# Side-chain requirements of a minibinder for GreA

The target was transcription elongation factor GreA from the Microgenomates group.

Target sequence: MKKVQLTNEGLKKLEKELVELTDGKRAKAIQRLHNARAMGDLSENSEYSAAKEDLAFIEGRIQEIEELLKNVEVIQNNNQSNKITLGSRLTVEANKIQDNLQIVGEYEADPLNKKLSAKSPIGSALLGKKVGDIIEVAVPAGKIKYKILEIK

Starting minibinder sequence: MTLREEVAALRRRLERYERSEAFIEEGRELHYEIEGAYILAGRNGSKELEREVARLYRRYERIVERKRRRRLRRRNQ

Backbone model:
Amino acid sequence: MKKVQLTNEGLKKLEKELVELTDGKRAKAIQRLHNARAMGDLSENSEYSAAKEDLAFIEGRIQEIEELLKNVEVIQNNNQSNKITLGSRLTVEANKIQDNLQIVGEYEADPLNKKLSAKSPIGSALLGKKVGDIIEVAVPAGKIKYKILEIK
Amino acid sequence: MTLREEVAALRRRLERYERSEAFIEEGRELHYEIEGAYILAGRNGSKELEREVARLYRRYERIVERKRRRRLRRRNQ
């Protein structure tokens, strides 16, 4: 399995979710399933099915997080770099409008909140660039042109 | 093709993706295309179009979460 790149913040969020699932949600889901089964033949297939689905989701998510954590590569942001790297926060300009962006791992992407995946066309074009660089990225909807003003 | 027409095309592709059995990897290109359209709408389009693409992105997120939950349940049942 390929290494998954995360910021330290992203890693901590996954670890916290894993603890919440294993220490709390799984036990509650098991109890819910037990209670539904103990109702006997009440024809409450819907509650037993719902409890079973809930437990299956929780167990699946636990397995997923464990696999991610086994293959994670934590990337420390380095504010001393003069080039854009994973975790970089930057200011760009397009059409005379300034915008603040952060380059993040694939699992942390949220373009509505200015977090672009390093693997996206825009994010990948920004990696390795420095202040003063001008890039142009073709996307199906058009072309996006940025001037890099600042790496924070 | 105009940015509005591209957004309409993305909406139709998203609806097809939603109805399909295609999984998250097959939706990755659609994800990045919506991202690009959102950025372009914010810089070169109207605020109305920008909000429309934002709603499209949130719809994409819900579809992916639904498919992910379905996949995880199947594996553990």

All structures and effects on binding were computed by structure prediction, and none was measured.

## The target's strands and adjoining loops

The first mutant carried R43V in binder helix 2, and the outcome was a large improvement in predicted binding. Arg43 had rested against target Ala94 and formed a salt bridge with Asp99. Val43 kept the Ala94 contact and made a backbone hydrogen bond to target Asn95, which lost its bond to binder Asn44. Since the gain came despite the loss of the salt bridge, a compact side chain probably fitted against this strand better than a long, charged one. The mutant became the parent, the best design so far and the basis for further edits.

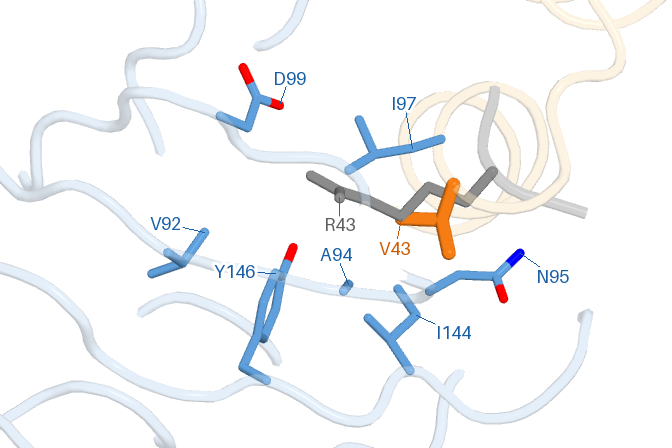
R43V beside target Ala94, Asn95 and Asp99, with the old side chain in gray, the new one in orange and target residues in blue. These views use one predicted model apiece and draw its polar contacts as dashes; the discussion ignores those that don't recur across predictions.

Relative to the parent, E6F in helix 1 made the predicted interaction neither stronger nor weaker. Glutamate and phenylalanine both lay against target Pro140 and Ala141, so the ring found no new partner on this loop. The edit was not kept.

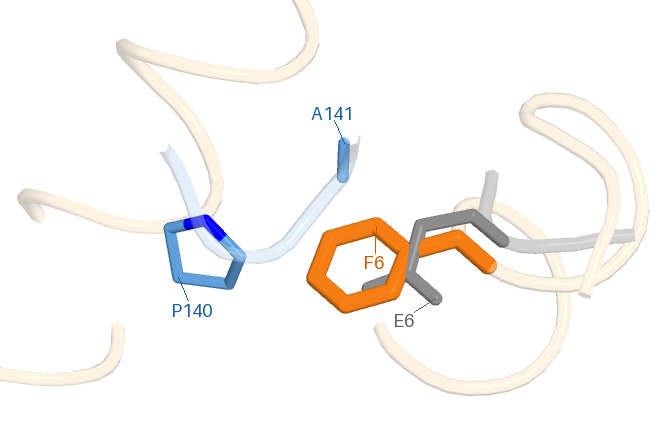
E6F beside target Pro140 and Ala141.

## The binder's C-terminal end

For Q77R, modelled binding was steady, and the parent was retained. Neither glutamine nor arginine made a lasting contact with the target from this terminal position, so the added charge had no stable partner.

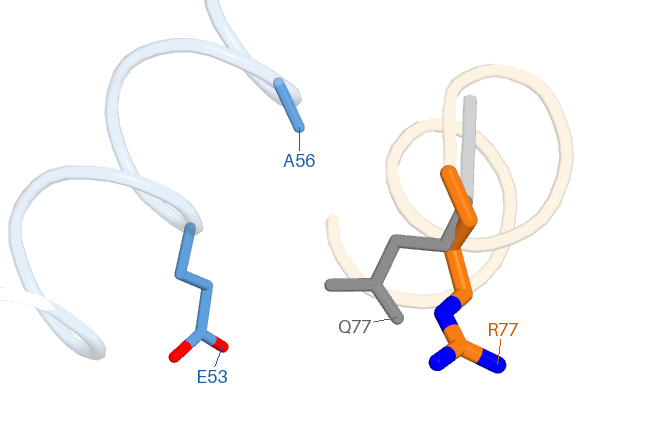
Q77R with target Glu53 and Ala56.

When the same position was modified through Q77S, predicted affinity again held steady. The small, polar serine also failed to engage the target, which suggested that the terminus contributed little. Gln77 stayed.

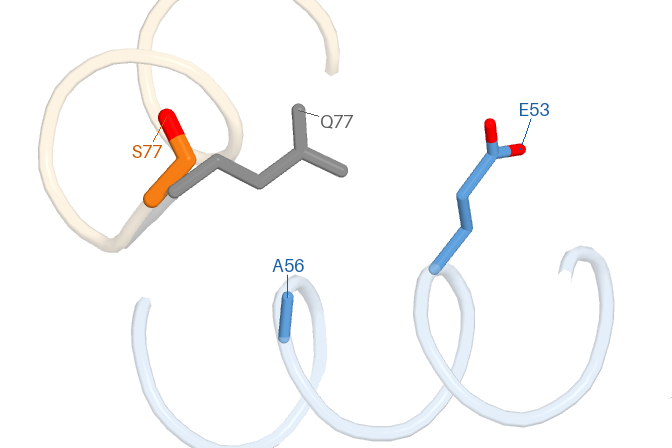
Q77S with target Glu53 and Ala56.

The R73I mutant was predicted to gain affinity and became the new parent. Arg73, in helix 3, had leaned on target Glu53, whereas Ile73 reached both Glu53 and Phe57. A branched hydrocarbon suits an aromatic neighbour, and this contact plausibly outweighed the hydrogen bonds lost from binder Arg75 to target Gln63 and from binder Asn76 to the target's Ala56 backbone.

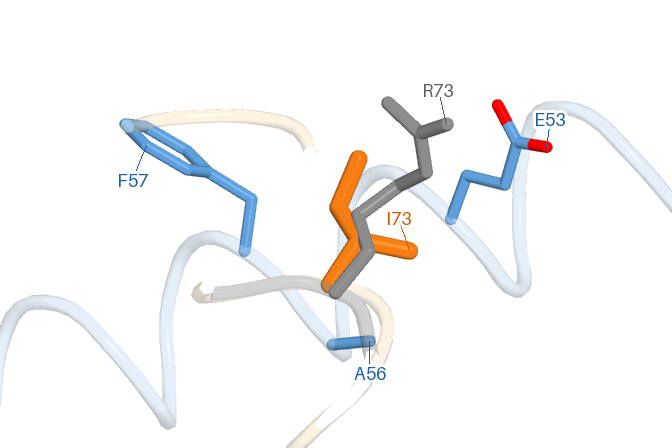
R73I beside target Glu53, Ala56 and Phe57.

## Along binder helices 2 and 3

The edit A54L was made in helix 3, and the outcome was a large decline in predicted binding. Both side chains touched Leu112 in a target loop, so the contacts alone did not explain the loss. The helix may have approached Leu112 too closely to accommodate a leucine comfortably. Ala54 was retained.

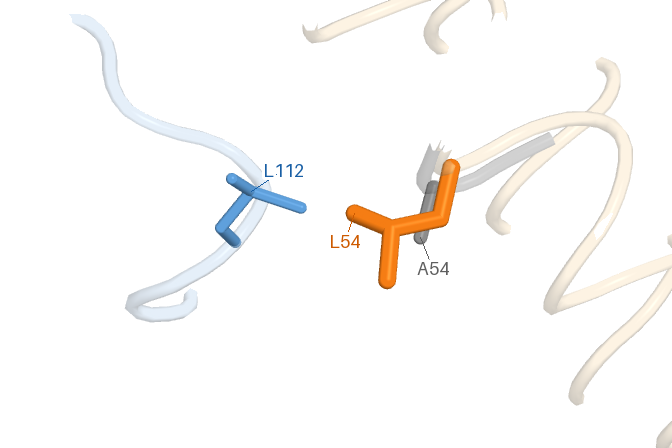
A54L beside target Leu112.

Compared with the parent, E33Y in helix 2 left the computed interaction about as strong and was set aside. Tyrosine met target Pro140, as glutamate had. Aromatic rings often stack well on proline, but no advantage emerged here.

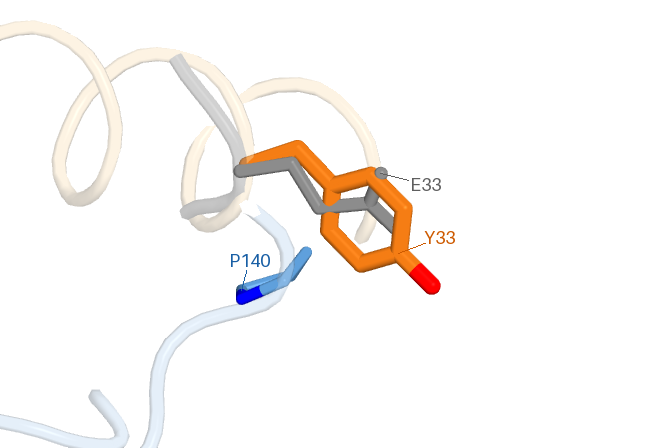
E33Y beside target Pro140.

For E35Y in helix 2 combined with N76Y in helix 3, predicted binding was lower. Tyr35 stayed against target Pro111 and Leu116 and reached Ile122, but lacked the glutamate's hydrogen bond to Ser120. Tyr76 lay across target Ala56, Glu59 and Gln63 without the asparagine's hydrogen bond to Gln63. Binder Ile39, Leu40 and Ala54 also lost nonpolar contacts, suggesting that the added bulk disturbed the fit. Neither edit could be blamed individually, and both were dropped.

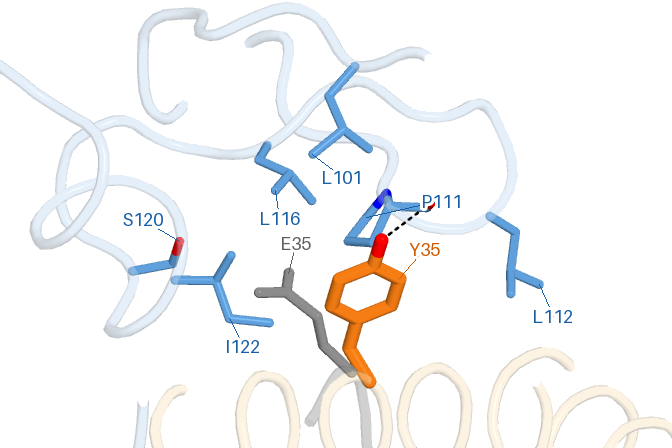
E35Y among target Pro111, Leu116, Ser120 and Ile122.

With the binder modified through V43A, expected affinity held steady. Alanine gave up the contact with target Ala94 but preserved the backbone hydrogen bond to Asn95, and binder Asn44 regained its own bond to that residue. The earlier gain at position 43 therefore seemed to owe more to removing arginine than to valine itself. The parent kept Val43.

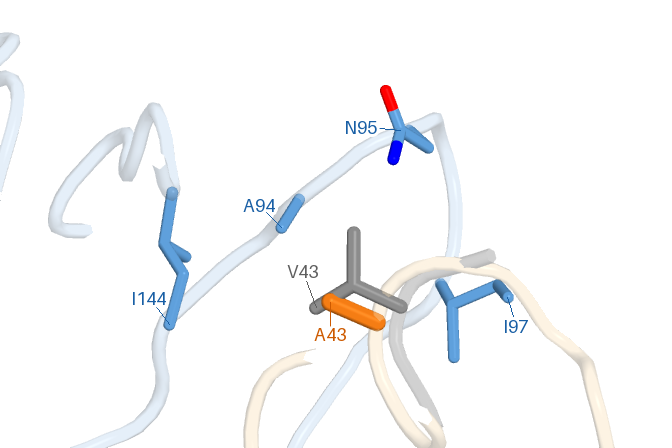
V43A beside target Ala94 and Asn95.

The R68K mutant was predicted to keep the parent's affinity and was not carried forward. In helix 3, Arg68 had formed a salt bridge with target Glu64 while sitting near the positive Arg61. Lysine maintained neither interaction, so an attraction and a repulsion may have been removed together.

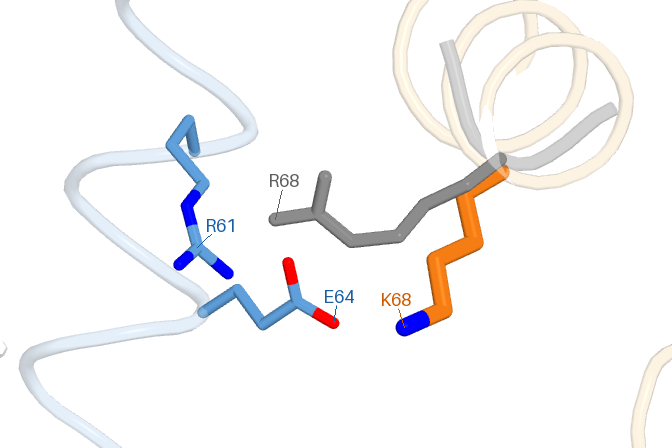
R68K with target Arg61 and Glu64.

The edit Y57F was made in helix 3, with no change in predicted binding. Either ring lay against target Pro111 and Leu112, which implied that the hydroxyl was dispensable on this nonpolar patch. Tyr57 remained.

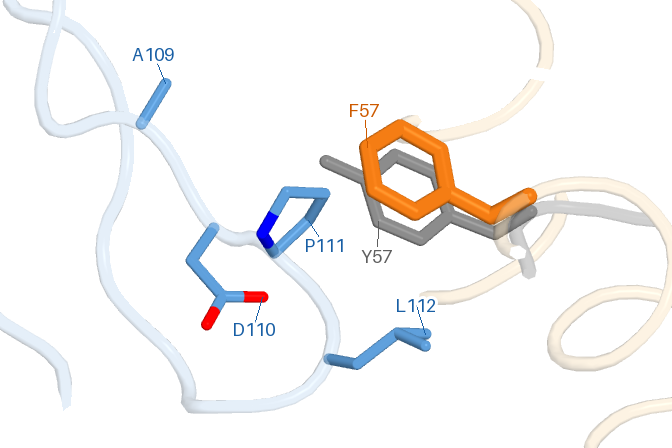
Y57F beside target Pro111 and Leu112.

Relative to the parent, E33W neither strengthened nor weakened the modelled interaction. Tryptophan, like glutamate and tyrosine before it, touched only target Pro140. New contacts elsewhere, including one between binder His31 and target Pro111, brought no evident benefit, and Glu33 was kept.

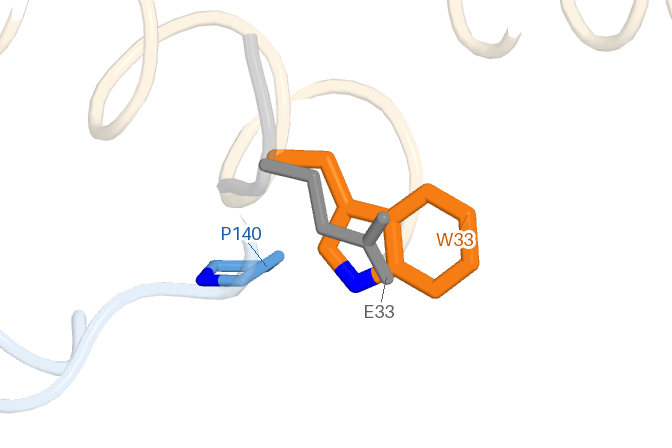
E33W beside target Pro140.

For R58F together with L72Q, both in helix 3, predicted binding was far lower, and the pair was discarded. Phe58 touched target Leu112 as arginine had. Gln72 remained against target Phe57 and Gly60 but lost the leucine's contact with Arg61, while binder Ile73 lost contact with Phe57. A polar amide may have disrupted the nonpolar cluster around Phe57, although a rigid ring crowding Leu112 could also have been responsible.

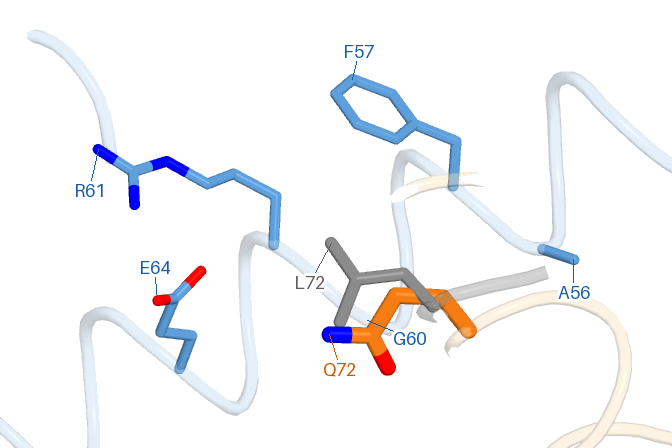
L72Q beside target Phe57, Gly60 and Arg61.

When the binder was modified through R28E in helix 2 and R69Y in helix 3, its predicted affinity fell. The charge reversal removed the salt bridge from Arg28 to target Glu106, whereas Tyr69 preserved the arginine's contact with target Phe57. The lost charge pair was a plausible cause, but the edits were not tested separately. Neither was kept.

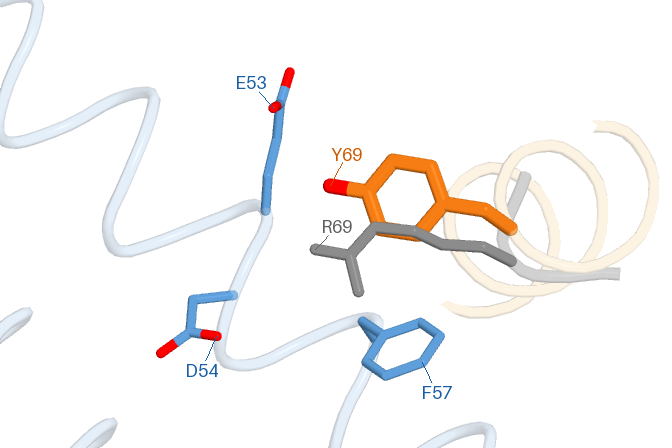
R69Y beside target Glu53, Asp54 and Phe57.

## Helix 2 and its surroundings

The mutant bearing G36I and G42V, both in helix 2, was predicted to match the parent's affinity. Gly36 had only grazed the target, whereas Ile36 settled against Pro121 and Val139. Val42, like the glycine, made only marginal contact near target Ile97. Binder Glu33 meanwhile lost touch with target Pro140, perhaps offsetting the new packing, and the parent was unchanged.

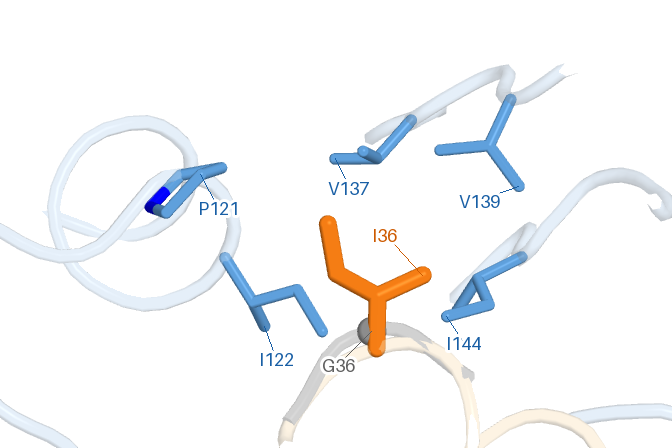
G36I among target Pro121, Ile122 and Val139.

The edits I39L and G42R were made in helix 2, and the outcome was an improvement in predicted binding. Ile39 had contacted target Ile122 and Ile144, while Leu39 contacted Leu116 and Ile122. Where Gly42 had scarcely reached the target, Arg42 formed a salt bridge with Asp99, though it also lay against the positive Lys114. Binder Glu6 gained a hydrogen bond to the target's Ala141 backbone, and binder His31 met target Ala109. The salt bridge, the rearranged packing or both may have produced the gain, and both edits passed into the new parent.

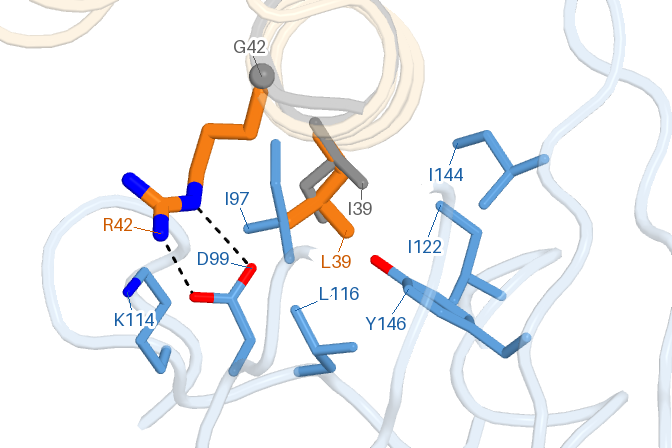
I39L and G42R among target Asp99, Lys114, Leu116 and Ile122.

Against this parent, E35H made the predicted interaction neither stronger nor weaker and was not adopted. Histidine kept the contacts with target Pro111 and Leu116 but lost the hydrogen bond to Ser120, and binder Leu39 lost its contacts with target Leu116 and Ile122. The contacts did not explain this tolerance, but the Ser120 bond appeared not to be essential.

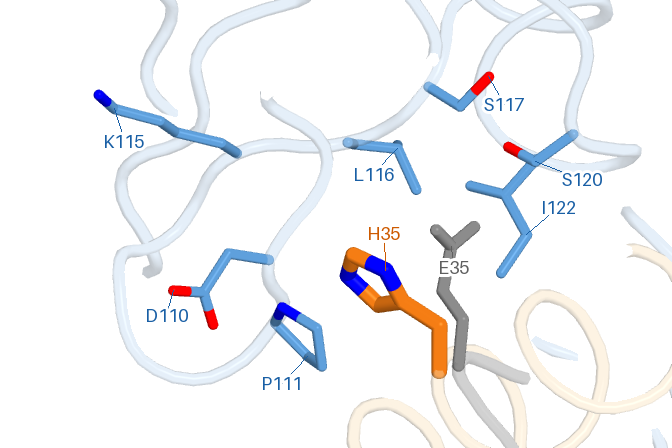
E35H among target Pro111, Leu116 and Ser120.

For E6L in helix 1 with H31L in helix 2, computed binding was steady. Leu6 stayed on target Pro140 and Ala141 without the glutamate's hydrogen bond to the backbone, and position 31 exchanged target Ala109 for Pro111. Greater hydrophobicity at these sites seemed to offer no net advantage, and neither edit was retained.

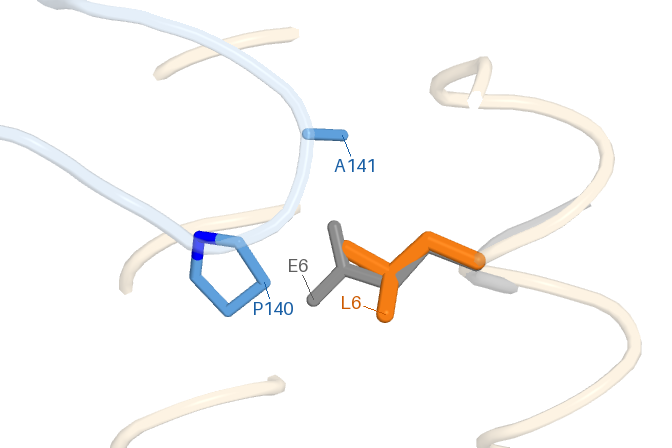
E6L beside target Pro140 and Ala141.

The binder was modified through N44R in helix 2 and E61K in helix 3, and its predicted affinity held steady. Asn44 had only brushed target Asn95, whereas Arg44 formed a hydrogen bond to the backbone of Ala141. Replacing Glu61 removed a negative charge near target Asp110, but the lysine found no stable partner. These apparently favourable changes did not account for the flat result, unless the lost contact between binder His31 and target Ala109 offset them. The parent was kept.

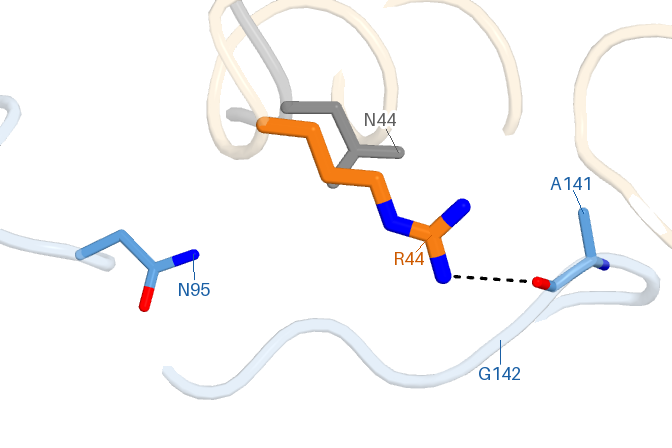
N44R with target Asn95, Ala141 and Gly142.

## The interface as a whole

The best design carried I39L, G42R, R43V and R73I. It ranked far above the starting design in predicted binding, and its interface was modelled with confidence.

Final sequence: MTLREEVAALRRRLERYERSEAFIEEGRELHYEIEGAYLLARVNGSKELEREVARLYRRYERIVERKRRRRLIRRNQ

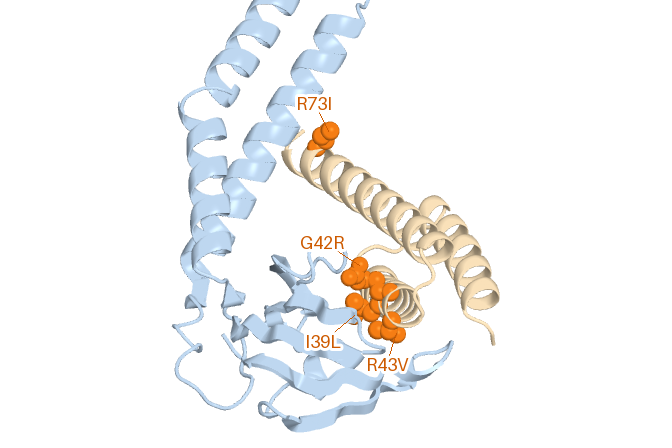
The whole final complex, with the target in pale blue, the binder in pale orange and side chains that differ from the start as orange spheres.

The predictions favoured a largely nonpolar interface built on binder helices 2 and 3. In helix 2, aliphatic residues at positions 39 and 40 covered target Leu116, Ile122, Val139 and Ile144, while Tyr32 and Glu35 lay around target Ser120. Position 43 was best kept small, as valine or alanine. Arg42, facing target Asp99, was favoured in combination with Leu39. In helix 3, the preferred arrangement placed a small residue at 54 and an aromatic ring at 57 against target Leu112, and aliphatic residues at 72 and 73 against target Phe57.

The predictions argued most clearly against arginine at binder position 43 and leucine at 54. They also disfavoured R58F with L72Q, E35Y with N76Y, and R28E with R69Y, though only as pairs. Aromatic residues at binder positions 6 and 33, and substitutions at the C terminus, were tolerated but brought no predicted gain.